Designing a minibinder against YhbY

YhbY is a small RNA-binding protein of Gammaproteobacteria that takes part in ribosome assembly. The site considered here spans strands, loops and flanking helices, and is rich in arginine and lysine.

Target sequence: MSLSETQKRYLRGLGHQLKPIVMVGEAGLSASLLQEYETTLAHHELIKVRVKVGDRVERDALVNELCAKGKAELVQRVGNTALLYRPNPDKKKIVLPNP

Starting binder, a helical chain of 94 residues: SLSVEEYYEKLKSYATREERRLLRELMKKMDEETLEEIAKYLAKFYEAEKRGDWKAEEEAAYILEKLVKRAIREAGDPELRKLLEAFYKDFFQD

A model of the two together, with the target as the first chain:
């Protein structure tokens, strides 16, 4: 799935008011964290994940892994916070604008 | 308000080596007023991050993004634009 710039801008606007609800620290992506992430992503469709590790390269790699494992689009990353989107057709909550 | 050099000194303990290098290169090419605003909000971002204030962190990041995007748009010097784009890519991803 590929988001248009119009759709990304819309999602960034929705995301501005979200607080991070998944926290990744020095322990990385444990099985329990990945389960929490999947559940949260499926429920909300658009979530903020905070990835705070000591190395920027490691942070970026973890964000990419979250996108891959969750089949999520990276809408925006600012510093240590990533805004991720995955539509849930069974429980749709977010209606994207036309491309 | 603090000067660019004063903000740079505050940032030394937070900023990565690459961020510090990029800021040094920008200091050579960018007007002082714009660079001062960028350095100010980068410092605010890291200070908020350190104290765990995610709301202040995000507010600083939004302002910083707007400042950097405007600077890229207005840069006439290709080398300055390239430095600003490297800084943007290093800090933001959209």
């Amino acid at each position: 799935m590929s988001l248009s710039e119009t759709q990304k801008r819309y999602l960034r606007g929705l995301g501005h008011q979200l607080k991070p609800i998944v926290m990744v620290g020095e322990a990385g992506l444990s099985a329990s964290l990945l389960q929490e992430y999947e559940t949260t992503l499926a429920h909300h469709e658009l979530i903020k994940v905070r990835v705070k590790v000591g190395d920027r390269v490691e942070r970026d790699a973890l964000v990419n892994e979250l996108c891959a494992k969750g089949k999520a689009e990276l809408v925006q990353r600012v510093g240590n916070t990533a805004l991720l989107y995955r539509p849930n057709p069974d429980k749709k909550k977010i209606v994207l604008p036309n491309p | 308000s603090l000067s660019v050099e004063e903000y740079y000194e505050k940032l030394k303990s937070y900023a990565t080596r690459e961020e510090r290098r990029l800021l040094r290169e920008l200091m050579k090419k960018m007007d002082e007023e714009t660079l001062e605003e960028i350095a100010k909000y980068l410092a605010k971002f890291y200070e908020a991050e350190k104290r765990g204030d995610w709301k202040a962190e995000e507010e600083a990041a939004y302002i910083l993004e707007k400042l950097v995007k405007r600077a890229i748009r207005e840069a006439g010097d290709p080398e300055l634009r390239k430095l600003l784009e490297a800084f943007y890519k290093d800090f933001f991803q959209d």

Every structure and binding outcome below comes from computation, and none has been measured. Each step makes substitutions in the binder and compares the variant with the running best, initially the starting design. Residues belong to the binder unless marked as the target's.

Step 1. Does E19V/E49R/E57D/F91K sacrifice binding strength? Result: Yes, predicted strength falls sharply. The variant has no reliable docked position. In the starting design, E49 pairs with target K52, E57 pairs with target R50, and the F91 backbone hydrogen-bonds to target R77 and G79, while E19 has no lasting contact. Bringing positive charges to this basic surface plausibly hurts, though no single substitution can be blamed.

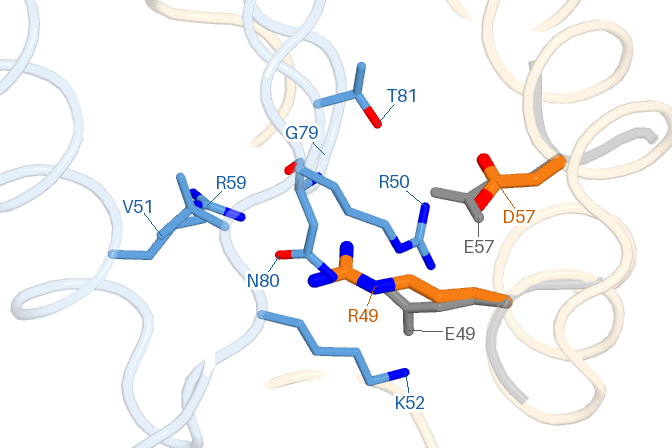
E49R and E57D overlaid on the earlier design's pose near target R50, K52 and N80, with old side chains gray, new ones orange and target residues blue. Here and below, any dashes link polar atoms that lie close in one sampled model; only those that persist from model to model count as bonds in the text.

Step 2. Which label fits D90L: beneficial, detrimental or neutral? Result: Neutral, by prediction. D90, in helix 5, forms a salt bridge with target R56, whereas leucine only grazes target R59 and R77. That bridge appears replaceable here, and the starting design remains the running best.

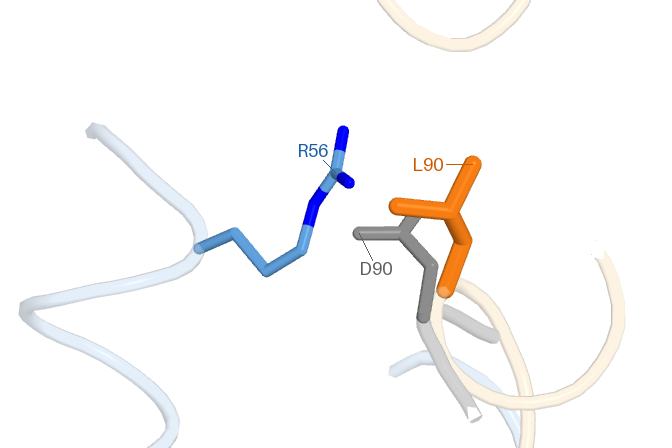
D90L beside target R56.

Step 3. If E58D were made, would binding to the target suffer? Result: No, predicted binding would improve. The shorter acid in helix 4 keeps the salt bridge to target K48 and also packs against and hydrogen-bonds to target H16. Elsewhere, F45 gains contact with target V78. A shorter side chain seems to fit this spot better, and E58D is carried forward.

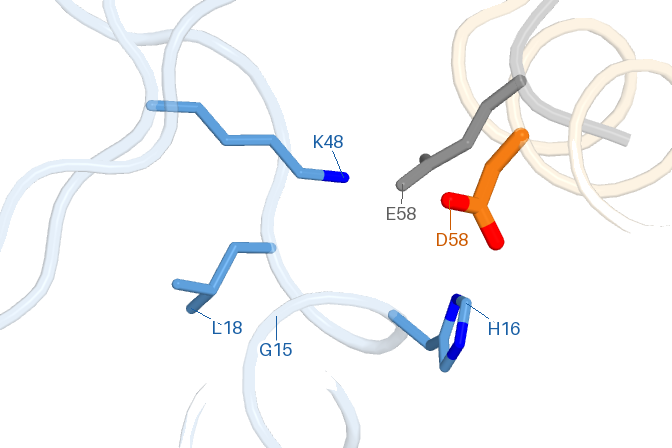
E58D with target H16, L18 and K48.

Step 4. Is A61G likely to hurt the interaction? Result: No, it is predicted to help. Either residue only brushes target V78, but F45 now packs against target G79, and D94 gains a backbone hydrogen bond with target K8 and contact with target Q76. Removing a methyl group may let helix 4 settle closer. A61G joins E58D in the running best.

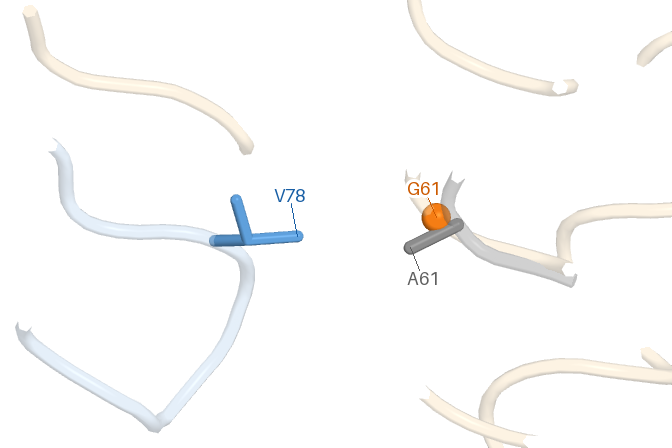
A61G next to target V78.

Step 5. Is the E49D/K55L/E65K/D90N variant a gain or a loss for binding? Result: Seemingly a large loss in modelled binding. D49 pairs with target R50 and K52 but lacks the hydrogen bond to target N80, and L55 loses a faint contact with target Q17. K65 gives up a hydrogen bond to target Q76 and sits near the like charge of target R12. N90 rests on target R56 without a salt bridge. The shift toward positive charge is a plausible cause.

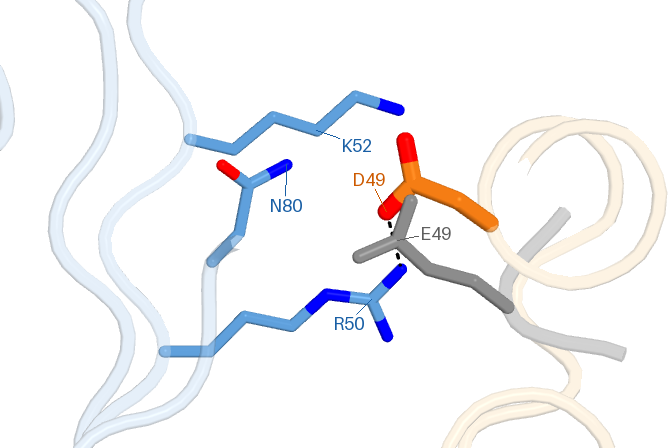
E49D among target R50, K52 and N80.

Step 6. What happens to binding when the binder carries D94Q? Result: Predicted binding deteriorates badly. The C-terminal residue stays against target Q76 and trades its backbone hydrogen bond with target K8 for a hydrogen bond to target R12. Losing a negative charge may matter in this version of the binder, but the contacts do not explain so large a drop.

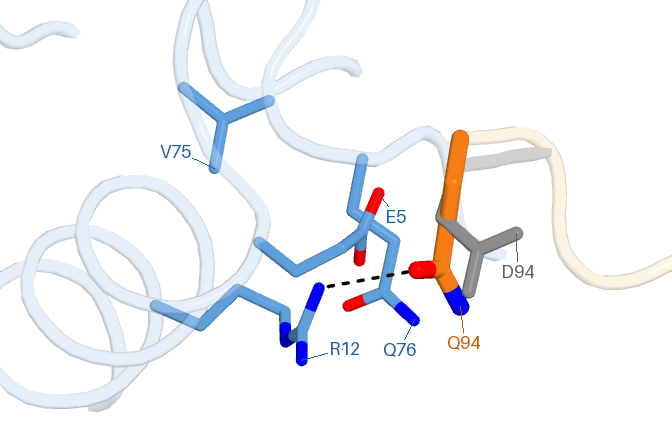
D94Q near target R12, V75 and Q76.

Step 7. Does D58E sacrifice binding strength? Result: Yes, a great deal of predicted strength is lost. Glutamate still pairs with target K48 but no longer engages target H16. W54 also loses target Q17, and D94 loses target K8 and Q76. As in step 3, the longer acid seems to seat the binder less well.

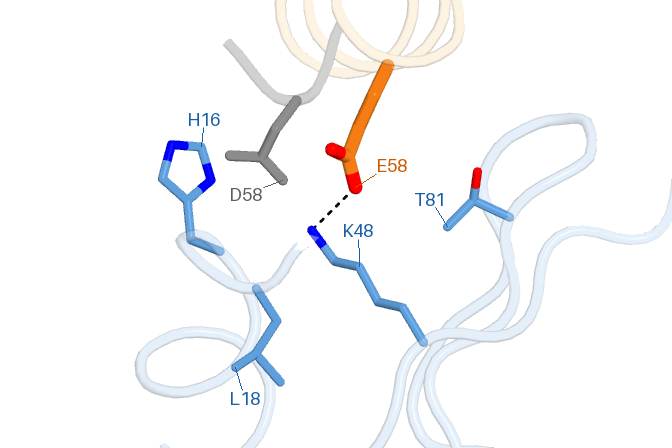
D58E with target H16, L18 and K48.

Step 8. Is E32K/D58A/P78E/D90E beneficial, detrimental or neutral? Result: Neutral in the model, so it is not kept. Positions 32 and 78 lie off the interface, and E90 preserves the bonds to target R56 and R77. A58 packs against target H16 without aspartate's polar bonds, while E57 gains a hydrogen bond to target T81. Small size may matter more than charge at position 58, although the other substitutions could be compensating.

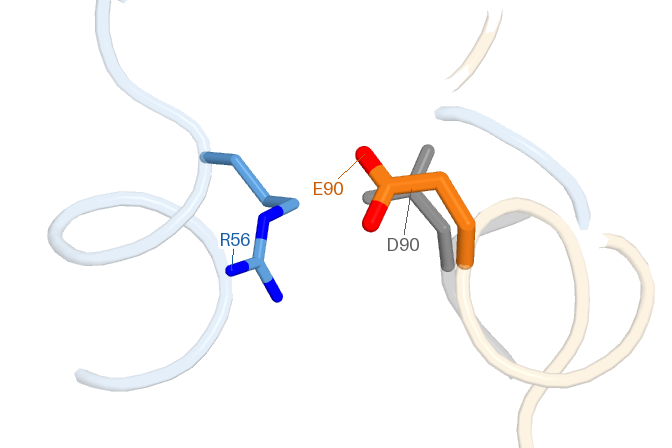
D90E beside target R56.

Step 9. If Y14M were made, would binding suffer? Result: No, it is expected to hold steady. Neither residue at this helix 1 position makes lasting contact with the target, and the running best is unchanged.

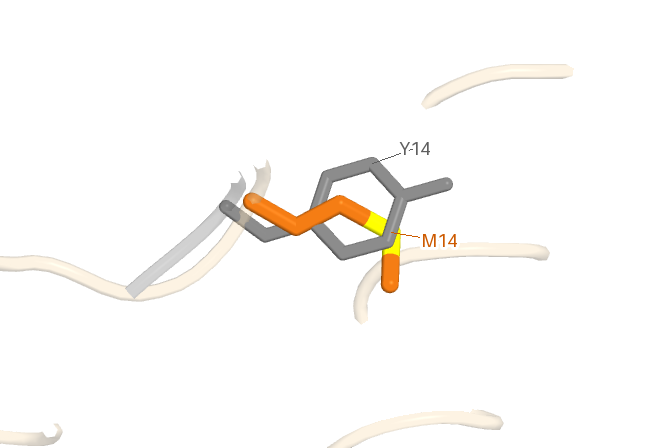
Y14M, with no target residue near enough to show.

Step 10. Is Y14M/E36R/K89E/D94Q likely to hurt the interaction? Result: No, the prediction is that it helps. Positions 14 and 36 are away from the target, and position 89 skims target R77 before and after. Q94 hydrogen-bonds to and packs against target R12, while E65 loses its bond to target Q76. Since D94Q alone fares badly and Y14M alone is neutral, context matters. K89E may offset the charge lost at position 94, but no variant isolates it. All four are carried forward.

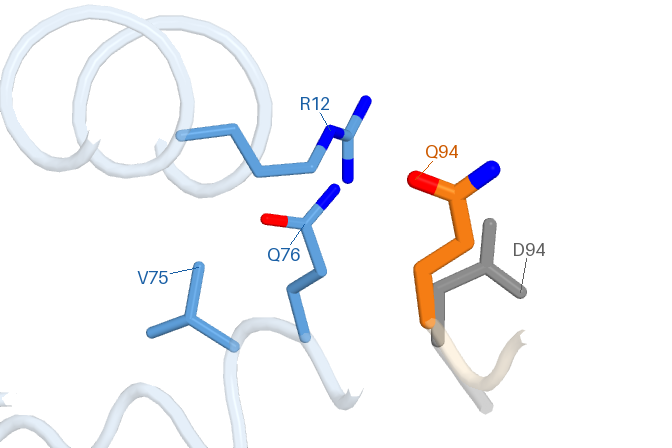
D94Q with target R12, V75 and Q76.

Step 11. Is W54V/D58A/D90E/Q94Y a gain or a loss? Result: A heavy predicted loss. The broad ring of W54 covers target Q17, L18, K19 and P20, whereas valine reaches only target K19. A58 scarcely meets target H16, Y94 lacks the hydrogen bond to target R12, and E90 keeps its bridge to target R56. D58A and D90E are tolerated in step 8, so suspicion falls on W54V and Q94Y.

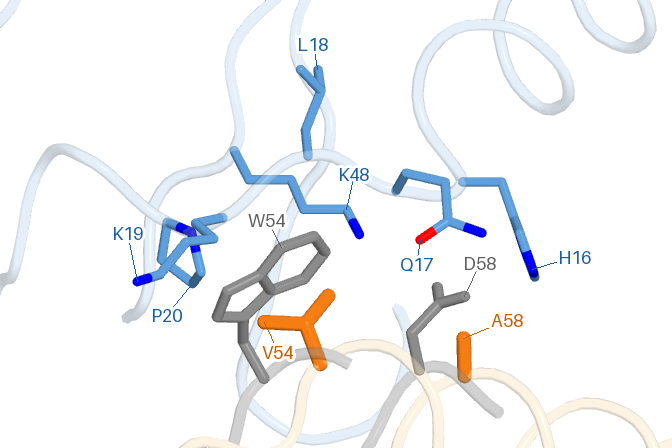
W54V and D58A along target H16 to P20 and K48.

Step 12. What happens to binding when the binder carries D90T? Result: Modelled binding deteriorates steeply. Threonine rests on target R56 but loses the salt bridge and the backbone hydrogen bond to target R77. Leucine also lacks these bonds and is tolerated in step 2, so their loss is an incomplete explanation. Threonine's branching close to the backbone may also disturb the end of helix 5.

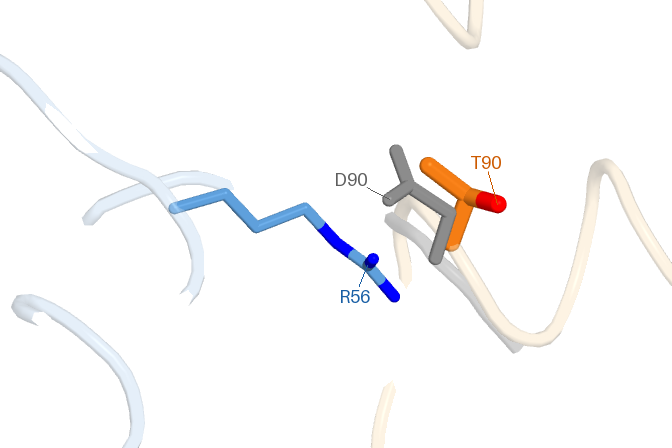
D90T beside target R56.

Step 13. Does F92D sacrifice binding strength? Result: Yes, predicted strength drops severely. F92, in the binder's tail, packs against target V78, and with aspartate the model finds no dependable binding arrangement. Even on a basic target, an acid appears to be a poor replacement for a ring that covers a hydrophobic side chain.

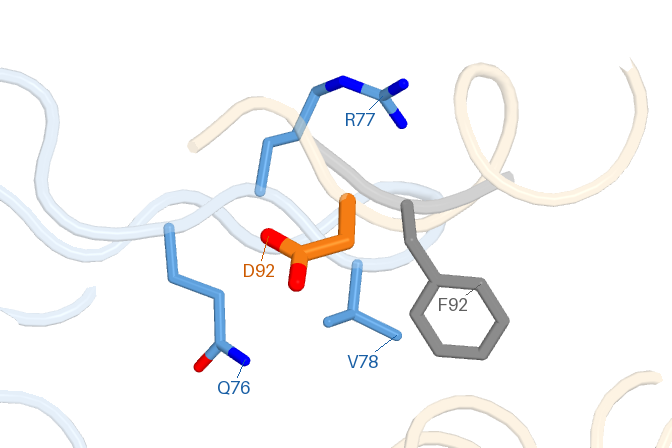
F92D near target Q76, R77 and V78.

Step 14. Is W54D/E65H/Q93W/Q94I beneficial, detrimental or neutral? Result: Strongly detrimental, by prediction. The complex becomes too uncertain to read new contacts. The substitutions remove the W54 ring from the target loop, replace Q93, which lies against target L74 and R77, and remove the Q94 side chain that bonds to target R12. E65 has only a marginal contact with target Q76 to lose. The blame cannot be apportioned.

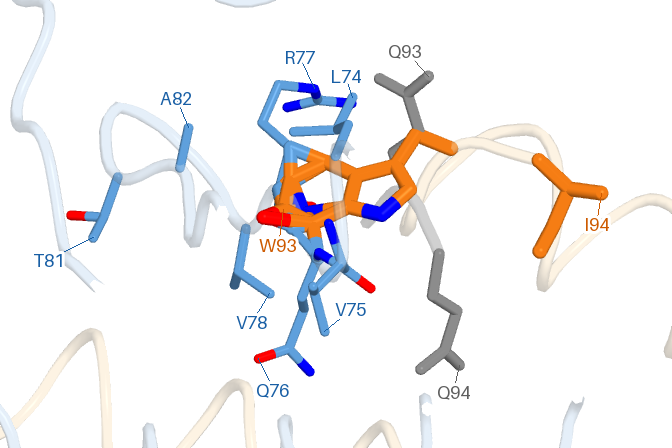
Q93W and Q94I beside target residues L74 to V78.

Step 15. If E89D were made, would binding suffer? Result: No, it should stay level in the model. Both acids make only glancing contact with target R77, so side-chain length seems unimportant here. The running best keeps E89.

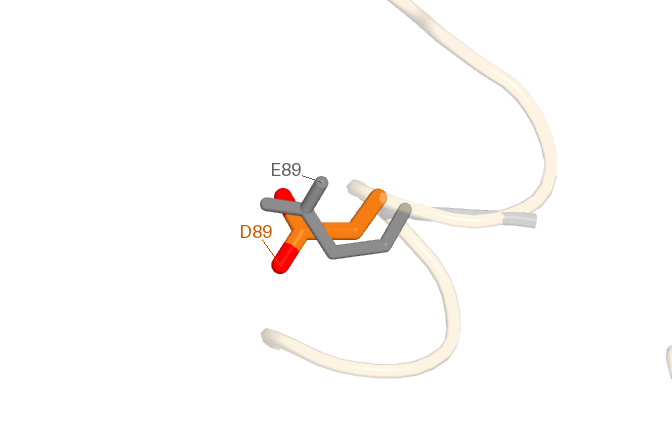
E89D, with no target residue close enough to appear.

Step 16. Is F45L/E49Q/D58S/Y62R likely to hurt the interaction? Result: Yes, it is predicted to hurt considerably. F45 packs against target V78 and G79, while leucine hardly reaches target V78. Q49 keeps the hydrogen bond to target N80 but forfeits the salt bridges to target R50 and K52. S58 and R62 both hydrogen-bond to target H16, yet the bridge to target K48 is gone. Reduced packing and a more positive binding face may both contribute.

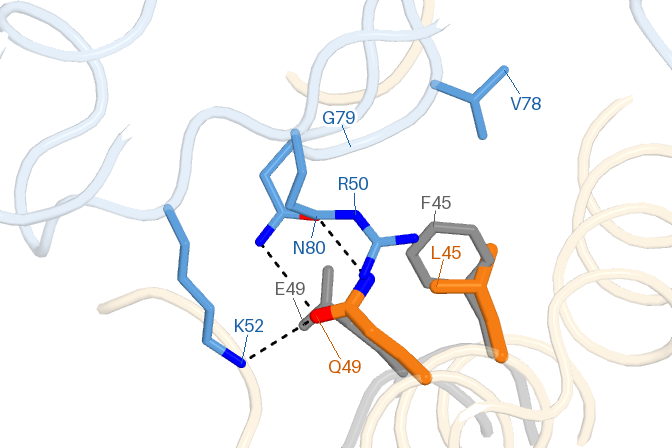
E49Q and F45L with target R50, K52, V78, G79 and N80.

Step 17. Is D58P a gain or a loss? Result: Seemingly neither; the prediction is a wash, and D58 stays. Proline only brushes target H16 and K48. Contacts shift nearby: E49 and W54 pack against target R50, and E57 exchanges its bridge to that arginine for a hydrogen bond to target T81. This again suggests that position 58 can accept a compact residue without aspartate's bonds.

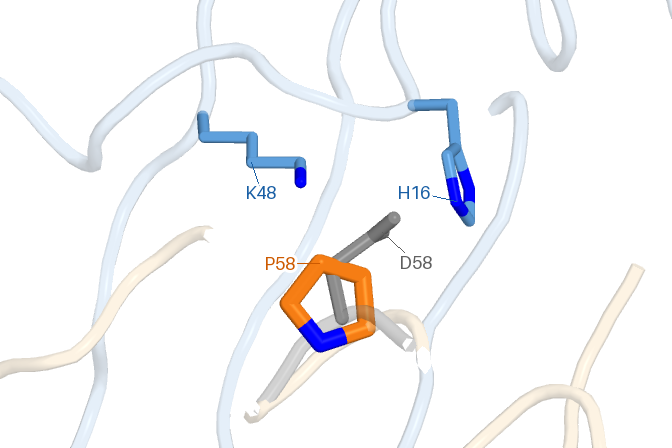
D58P near target H16 and K48.

Step 18. What happens to binding when the binder carries E57D? Result: Predicted binding deteriorates. Aspartate retains the salt bridge to target R50, so the contacts give no clear cause. Glutamate's extra reach may allow better geometry, and the running best keeps it.

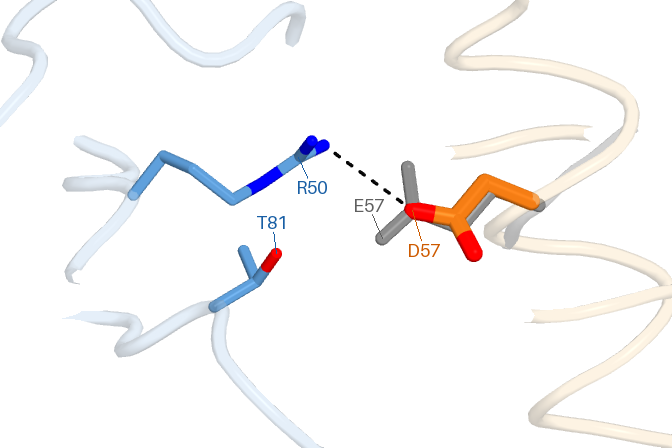
E57D with target R50 and T81.

Step 19. Does A39L sacrifice binding strength? Result: Yes, the predicted loss is large. Neither residue at this helix 3 position has lasting contact with the target, so the interface does not explain it. The bulkier leucine may disrupt the binder's own packing.

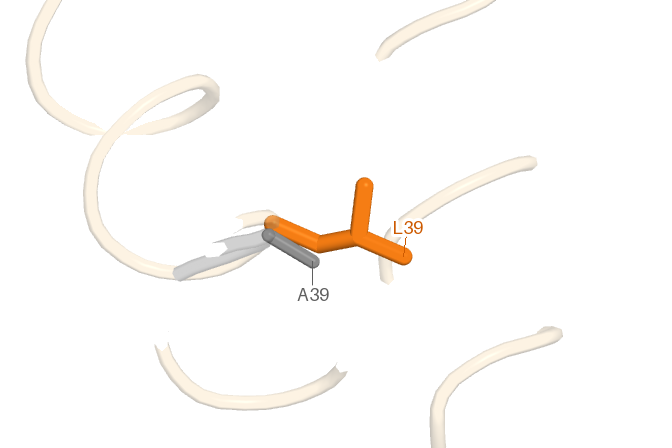
A39L, with no target residue within drawing range.

The best design overall comes from step 10 and carries Y14M/E36R/E58D/A61G/K89E/D94Q. It is predicted to bind far better than the starting design, with a confidently modelled interface.

Final sequence: SLSVEEYYEKLKSMATREERRLLRELMKKMDEETLREIAKYLAKFYEAEKRGDWKAEDEAGYILEKLVKRAIREAGDPELRKLLEAFYEDFFQQ

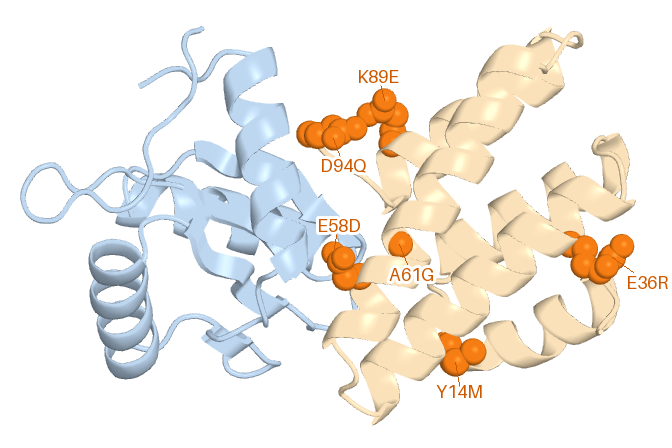
The whole final complex, with the target pale blue, the binder pale orange and side chains that differ from the start as orange spheres.

The predictions favor a binder that meets this target's basic residues with acids and covers its nonpolar patches with aromatic rings. The acids are E49 for target R50 and K52, E57 for target R50, D58 for target K48 and H16, and D90 for target R56. Length matters: glutamate is preferred at 57, while position 58 favors aspartate over glutamate and tolerates proline. Glycine is preferred to alanine at 61.

The rings are F45, F91 and F92 around target V78 and G79, W54 across the target loop near L18 to P20, and Y62 against target H16. Of these, only F92 is tested alone. In the tail, F91 and Q93 form backbone hydrogen bonds with target G79 and R77, and Q94 reaches target R12, though it is favored only alongside the other step 10 substitutions.

The predictions argue against adding positive charge to the binding face, shrinking the aromatic residues, placing an acid at 92 or threonine at 90, and enlarging A39 to leucine.